Biochemist: A lone histidine sits in a loop of this binding site, amid hydrophobic and acidic residues. The target is the ribosome maturation factor RimM PRC barrel domain-containing protein from a Cloacimonadota bacterium, possibly just one domain of it.

Its sequence is: MQFSDLIGIGKLGGKEADGFYPVLVKSDYRPILLNIRDVYLIFNSDRVFFVTISEIEETGRKLRIKFAEDGIDEERQKHREVKIAIPKQESSKSLPESVIGFTAFFEGRNLGKITGFFHNNAQYVLEITDTQDEEILIPWVEHYIGKIDSDKEELTLLNMNELLDIQ

The starting 81-residue minibinder is: NLYKNMSPEEREMFKDIRVKSMILVYMLYLGASADELYAQLDEIKEAIKAVRERPNPHEEALRKAERKAEELQREVERAAQ

Predicted starting complex, target first:
């Protein structure tokens, strides 16, 4: 299978004791994931599983899923990163590019301007430059990215204490 | 700016360390298994070692990265219990 025919919509966490896997789903794809039954798990270039979601547990912003197939955990344990993917839908999704130049706020505090972004092995990462020319890196994920106000050119960030400590 | 006098190569190496650390923080939130958490922690430590092995590494940035890795180690140990 050509991986270029798939689009990553999230990442699969490690299996929990009750058999569920926590998932990180891009905000634009969360409604899609909640309404589909079959997804691809991409472990590496030679290992892709086509799997069926048997259960979805939604608690606030947290999402956990259980699969119908056996053997997923055995393969999951061998890989540091596992992507959840679906077939491409033709249209590009909103990218972090749309927030370049916005001001980022956390709990009312101005952290700086979004000056760029890049993609790593797992997700897009925003680059914020503060007034001291210090760089702050923020994963482009719902856990950290809150409200986007295009009219004011403002981005509200969430849960930043855990990330600021490691910058 | 802690990184202002670094070569572009060294700046990218420190950025790599920070990215790997953000991944570990998010893995802790997602409830990754102990094996996955320790594997990611090892990736962070190897990236730090690569900087330390340079001829003239930026010592202040390196010590900061090492302190943060030690903090993450304690978080992983706590989560793994």
């Amino acid at each position: 299978m050509q991986f270029s025919d798939l689009i990553g919509i999230g990442k699969l966490g490690g299996k929990e004791a009750d058999g569920f896997y926590p998932v990180l789903v891009k905000s634009d794809y969360r409604p899609i994931l909640l309404n589909i039954r079959d997804v691809y798990l991409i472990f590496n270039s030679d290992r892709v599983f086509f799997v069926t979601i048997s259960e979805i547990e939604e608690t606030g912003r947290k999402l956990r899923i259980k699969f119908a197939e056996d053997g997923i955990d055995e393969e999951r344990q061998k890989h540091r990163e596992v992507k959840i993917a679906i077939p491409k839908q033709e249209s590009s999704k909103s990218l972090p590019e749309s927030v370049i130049g916005f001001t980022a706020f956390f709990e009312g505090r101005n952290l700086g301007k979004i000056t760029g972004f890049f993609h790593n092995n797992a997700q897009y990462v925003l680059e914020i430059t503060d007034t001291q020319d210090e760089e702050i890196l923020i994963p482009w994920v719902e856990h950290y990215i809150g409200k986007i106000d295009s009219d004011k050119e403002e981005l509200t960030l969430l849960n930043m204490n855990e990330l600021l400590d490691i910058q | 700016n802690l990184y202002k006098n670094m070569s572009p190569e060294e700046r990218e190496m420190f950025k790599d360390i920070r990215v790997k650390s953000m991944i570990l923080v998010y893995m802790l939130y997602l409830g990754a298994s102990a094996d996955e958490l320790y594997a990611q922690l090892d990736e962070i430590k190897e990236a730090i070692k690569a900087v330390r092995e340079r001829p003239n590494p930026h010592e202040e940035a390196l010590r900061k990265a090492e302190r943060k890795a030690e903090e993450l180690q304690r978080e992983v140990e706590r989560a793994a219990q």

Structural biologist: Every structure and binding effect here is computed, not measured. The binder lays helix 1 across the target's strands and loops, while its helix 3 meets a target helix.

Biochemist: Should the binder's R18H variant bind worse than the starting design?

Structural biologist: Yes, it is predicted to bind far worse. Arg18 in helix 1 forms a salt bridge with target Glu135 and rests against Leu137. With histidine, the binder cannot be placed reliably. Shorter and mostly neutral, histidine probably cannot maintain that charge pair.

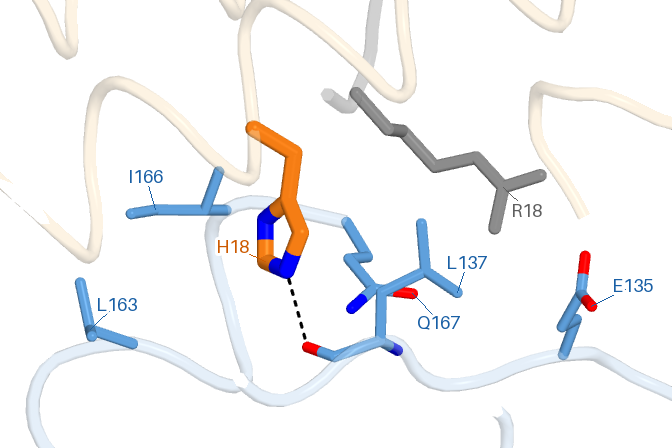
R18H near target Glu135 and Leu137, with the old side chain gray, the new one orange and target residues blue. In every panel, a dashed line is a polar contact in that particular model; only those that persist from model to model count as bonds in the text.

Biochemist: Could R78E, in helix 3, boost affinity?

Structural biologist: No, predicted binding stays about level, so the starting design remains. Neither side chain holds a contact with the target, which may be why reversing the charge matters little, although binder Asn1 loses its backbone hydrogen bond to target Glu134.

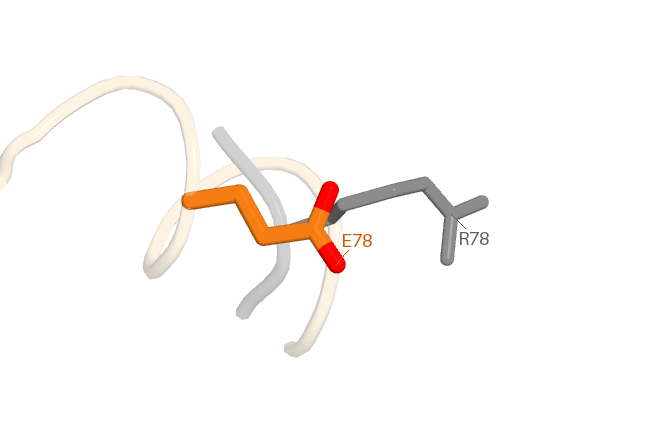
R78E, with no target residue close enough to draw.

Biochemist: Does K15Y tighten or loosen the modelled complex?

Structural biologist: It loosens it greatly. Lys15 in helix 1 lies against target Phe118 and forms salt bridges with Glu127 and Glu135. Tyrosine leaves the binding arrangement uncertain, presumably because a neutral ring cannot complement those acids.

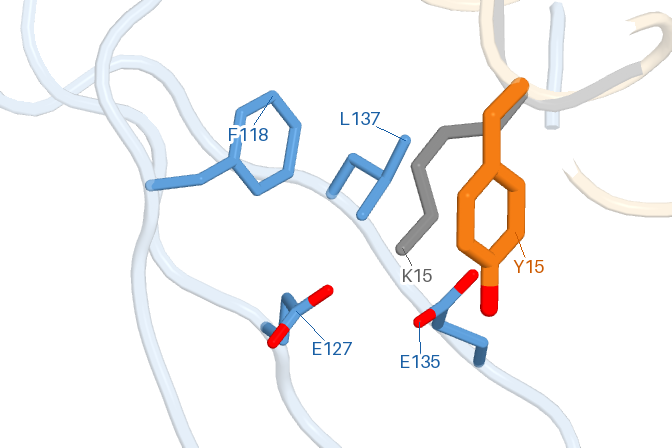
K15Y laid onto the earlier design's pose, beside target Phe118, Glu127, Glu135 and Leu137.

Biochemist: Should Y29A, in helix 1, bind worse than the running best?

Structural biologist: No, it is predicted to bind better, and it becomes the running best. Alanine touches target His143, as tyrosine does, but the binder shifts. Its Met22 trades target Ile166 for Ile138, its Val19 leaves target Asn120, and its Lys64 loses a hydrogen bond to the target's Gln167 backbone. Less bulk may let the helix settle more comfortably.

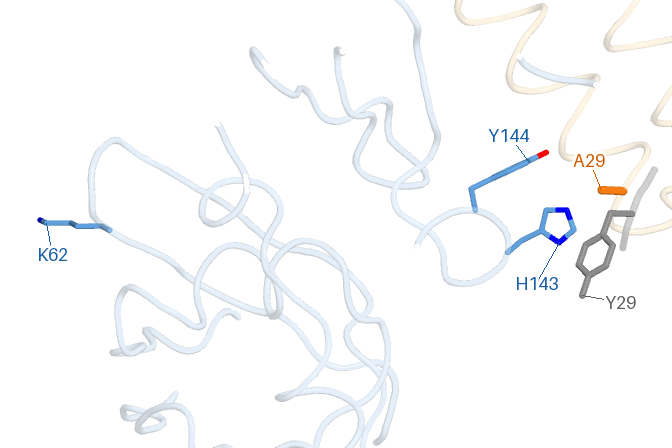
Y29A beside target Lys62, His143 and Tyr144.

Biochemist: With Ala29 in place, could I23K strengthen binding?

Structural biologist: No, predicted binding drops sharply. Ile23 in helix 1 only grazes target Asn120, and lysine finds no lasting partner. It may bring a charge to the interface with nothing to compensate it.

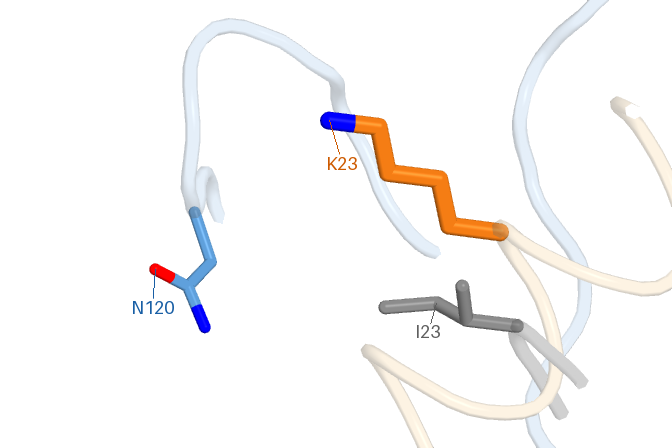
I23K near target Asn120.

Biochemist: Does I23D tighten or loosen the complex?

Structural biologist: It tightens the modelled complex and is carried forward. Where isoleucine makes a glancing contact, aspartate hydrogen-bonds to target Asn120 and Gln123, whose amides are natural donors for a carboxylate. Binder Val19 and Lys64 also recover their lost contacts.

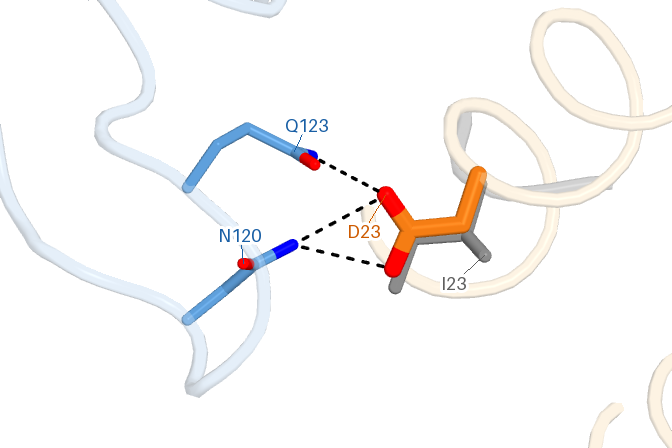
I23D beside target Asn120 and Gln123.

Biochemist: Should K15E bind worse than this running best?

Structural biologist: Yes, far worse in the prediction. Lysine touches target Phe118 and Leu137 and pairs with Glu127 and Glu135, whereas glutamate yields no dependable placement. Repulsion from those acids is likely, and together with K15Y this suggests a need for positive charge.

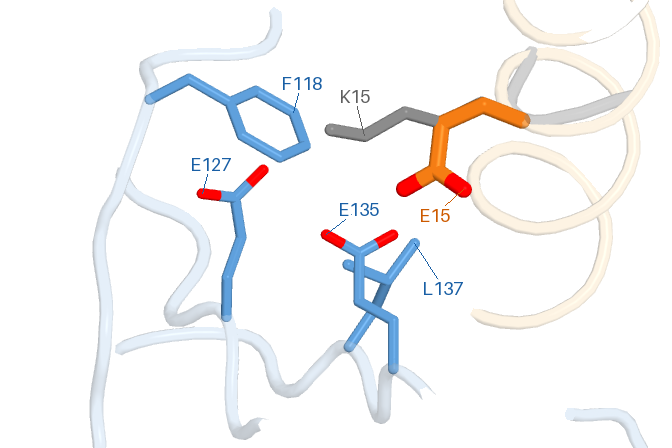
K15E laid onto the earlier design's pose, near target Phe118, Glu127, Glu135 and Leu137.

Biochemist: Could R18M boost affinity?

Structural biologist: No, predicted affinity falls steeply. Arg18 here bonds to both the backbone and carboxylate of target Glu135 and touches Leu137. The methionine variant has no well-defined binding position. As with histidine, the missing charge pair is a plausible cause, and a long nonpolar chain seems no substitute.

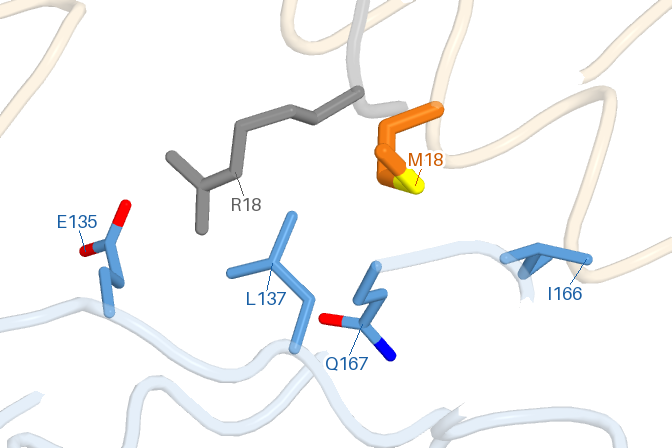
R18M near target Glu135, Leu137, Ile166 and Gln167.

Biochemist: Is the modelled complex tighter or looser with D23Y?

Structural biologist: Looser. Tyrosine leans on target Gln123 but gives up aspartate's hydrogen bonds to it and Asn120. The packing apparently does not repay that loss.

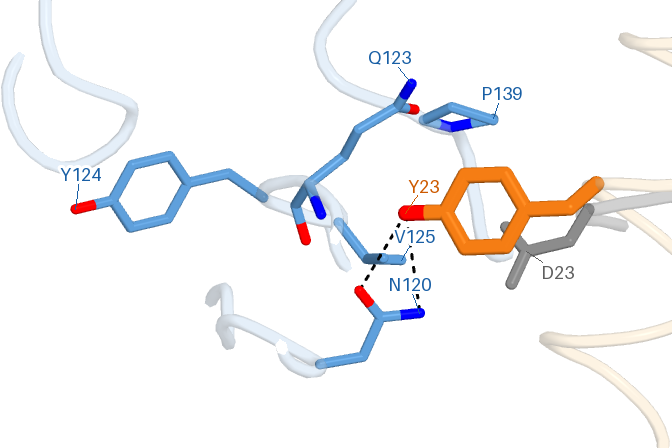
D23Y among target Asn120, Gln123, Tyr124, Val125 and Pro139.

Biochemist: Should we expect worse binding from A29L?

Structural biologist: Yes, predicted binding is much worse. Leucine still meets target His143, but binder Met22 loses target Val125 and Ile138, and binder Val25 loses Leu163. Binder Tyr3 and Arg18 gain contacts at the target's C-terminal end. The larger side chain may push the helix out of position.

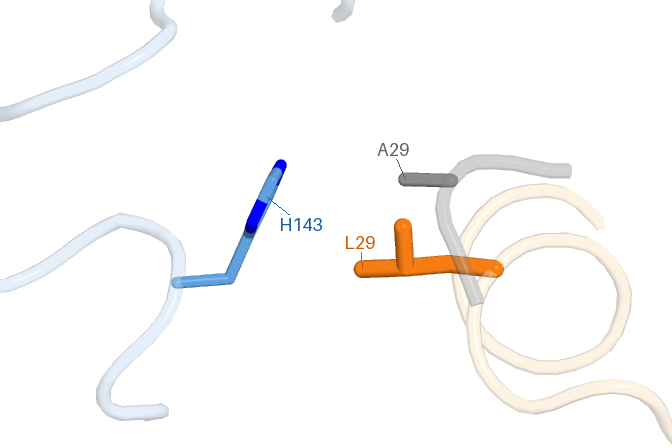
A29L beside target His143.

Biochemist: Could A29S improve binding?

Structural biologist: No, it greatly reduces predicted binding. Serine keeps the contact with target His143, yet binder Met22 again loses Val125 and Ile138, while new contacts appear at target Ile166 and Gln167. Taking tyrosine, leucine and serine together, I infer that this position favors something both small and nonpolar.

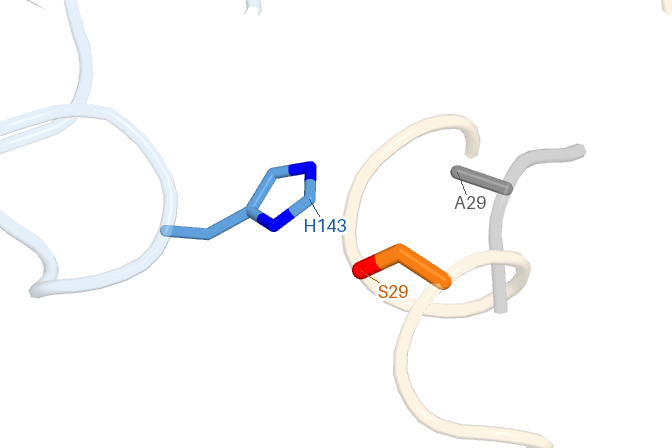
A29S beside target His143.

Biochemist: Does Y26L, in helix 1, tighten or loosen things?

Structural biologist: Neither; modelled binding is about unchanged, and Tyr26 stays. Leucine covers target Val141, His143 and Tyr144, as tyrosine does, and adds Pro139. Hydrophobic coverage seems to matter more than the ring or hydroxyl.

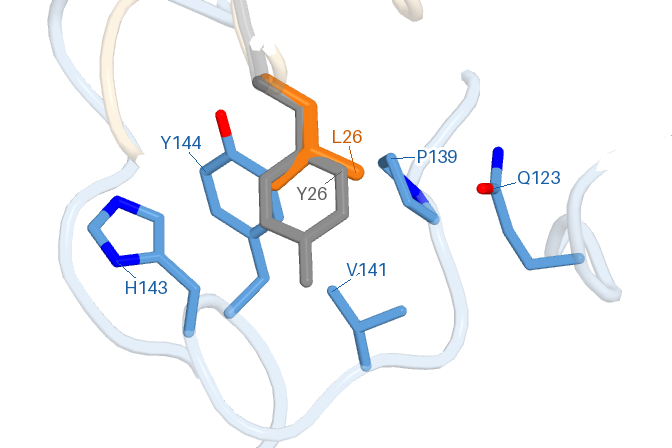
Y26L among target Pro139, Val141, His143 and Tyr144.

Biochemist: Should A32S bind worse than the running best?

Structural biologist: No, it is predicted to bind better, and the edit is kept. Position 32 is in a binder loop, where neither residue steadily touches the target. Binder Arg18 loses its contact with target Leu137, and binder Lys64 its bond to the Gln167 backbone. The contacts do not explain the gain.

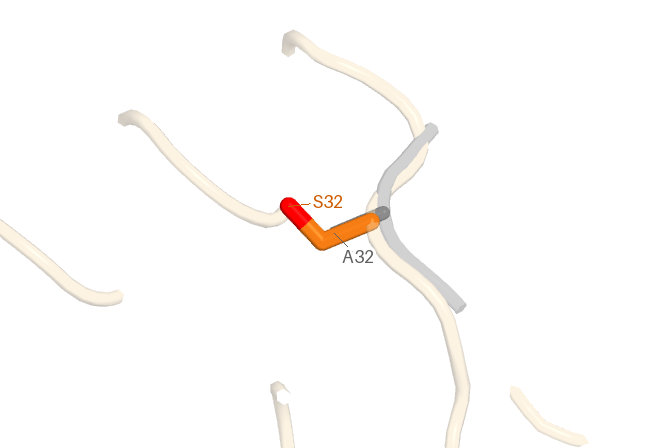
A32S, with no target residue near enough to show.

Biochemist: Could V19T raise affinity?

Structural biologist: No, computed affinity is far lower. Val19 in helix 1 sits against target Phe118, while threonine only brushes Phe118, Asn120 and Leu137. The two are similar in shape, so swapping a methyl for a hydroxyl probably spoils a hydrophobic contact.

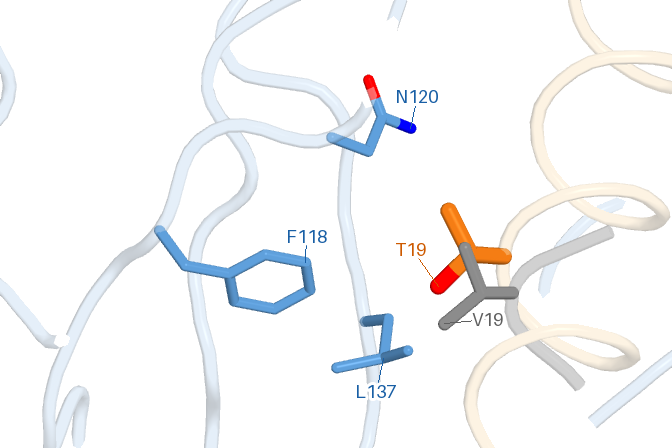
V19T near target Phe118, Asn120 and Leu137.

Biochemist: Which way does D23I move the modelled complex?

Structural biologist: It loosens it greatly. Restoring isoleucine replaces the hydrogen bonds to target Asn120 and Gln123 with faint contacts. Binder Lys15 and Arg18 gain packing against target Leu137 without rescuing it, which supports the value of those bonds.

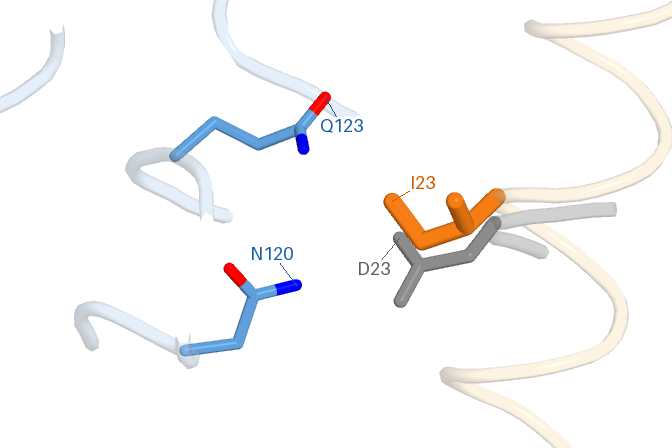
D23I beside target Asn120 and Gln123.

Biochemist: Should E43A, in helix 2, bind worse?

Structural biologist: Yes, it is predicted to be worse. Neither residue keeps contact with the target. Binder Lys15 ends up near the like charge of target Arg37, but the contacts offer no clear link to the edit.

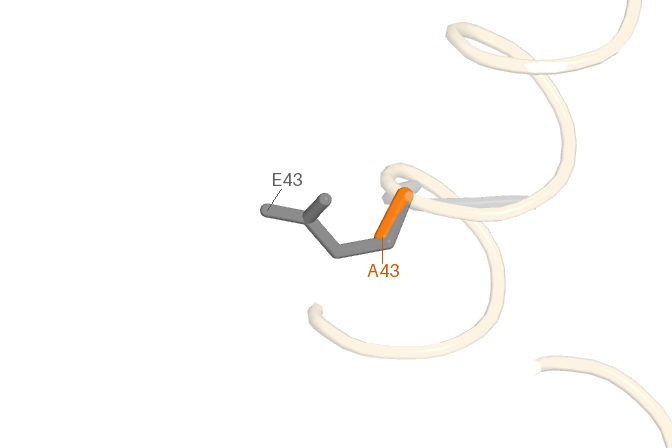
E43A, with no target residue in drawing range.

Biochemist: Could M22V, in helix 1, boost binding?

Structural biologist: No, predicted binding stays roughly level, so Met22 remains. Methionine reaches target Val125, Leu137, Ile138, Pro139 and Leu163. Valine keeps the last two and adds Gln167, while binder Tyr26 gains target Gln123 and binder Asp23 loses its bond to Asn120. This patch appears to tolerate a smaller hydrophobic residue.

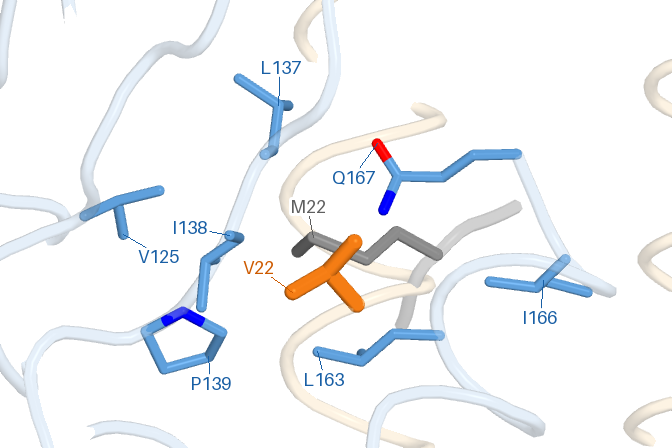
M22V among target Val125, Leu137, Ile138, Pro139, Leu163 and Gln167.

Biochemist: Does A47L tighten or loosen the complex?

Structural biologist: The modelled complex is much looser. Position 47 in helix 2 has no stable target contact either way. Yet binder Met22 loses target Val125 and Ile138, and binder Asp23 its bond to Asn120, despite new contacts at target Leu137 and Gln167. Extra bulk may disturb the binder's own packing.

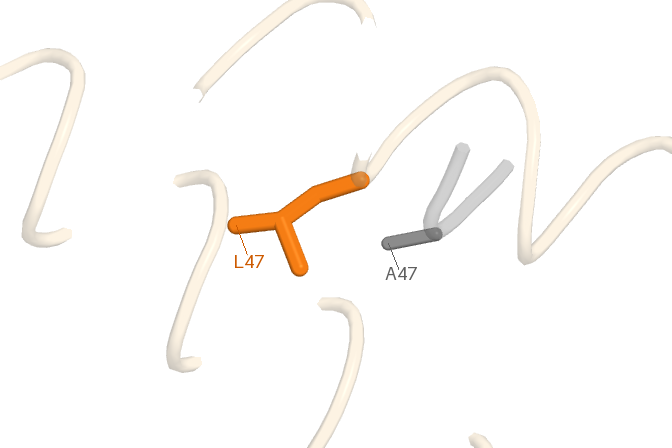
A47L, with no target residue close enough to appear.

Biochemist: Which design comes out best overall?

Structural biologist: The one carrying Y29A, I23D and A32S, which is predicted to bind far better than the start and has a confidently modelled interface.

Its sequence is: NLYKNMSPEEREMFKDIRVKSMDLVYMLALGSSADELYAQLDEIKEAIKAVRERPNPHEEALRKAERKAEELQREVERAAQ

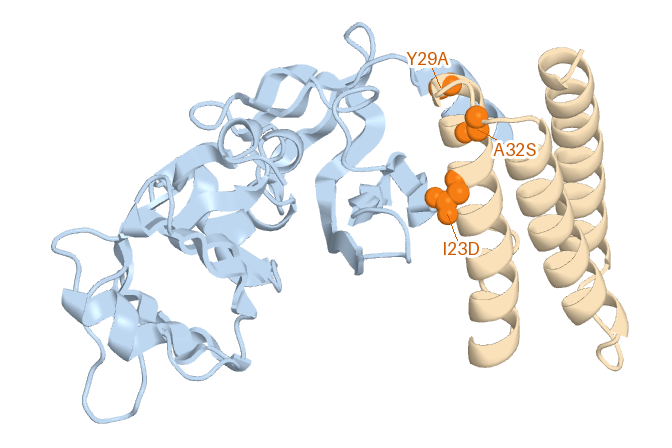
The whole final complex, with the target pale blue, the binder pale orange and the side chains changed by I23D, Y29A and A32S as orange spheres.

Biochemist: So what does this target want from a binder?

Structural biologist: The predictions favor an interface carried by helix 1. At one end, positive Lys15 pairs with target Glu127 and Glu135, and Arg18 with Glu135. In the middle, nonpolar Val19 meets target Phe118, while Asp23 accepts hydrogen bonds from target Asn120 and Gln123. Binder positions 22 and 26 suit hydrophobic side chains around target Pro139, with some latitude in size, and small, nonpolar Ala29 suits target His143. Binder Val25, Lys68 and Leu72 cover target Ile166, though no variant tests them, and Ser32 is favored for reasons that remain unclear.

The predictions argue against removing the positive charge at binder position 15 or 18, adding a hydroxyl at 19 or 29, enlarging 29, or giving up the aspartate at 23. They also favor keeping Glu43 and a small residue at 47, even though both lie outside the interface.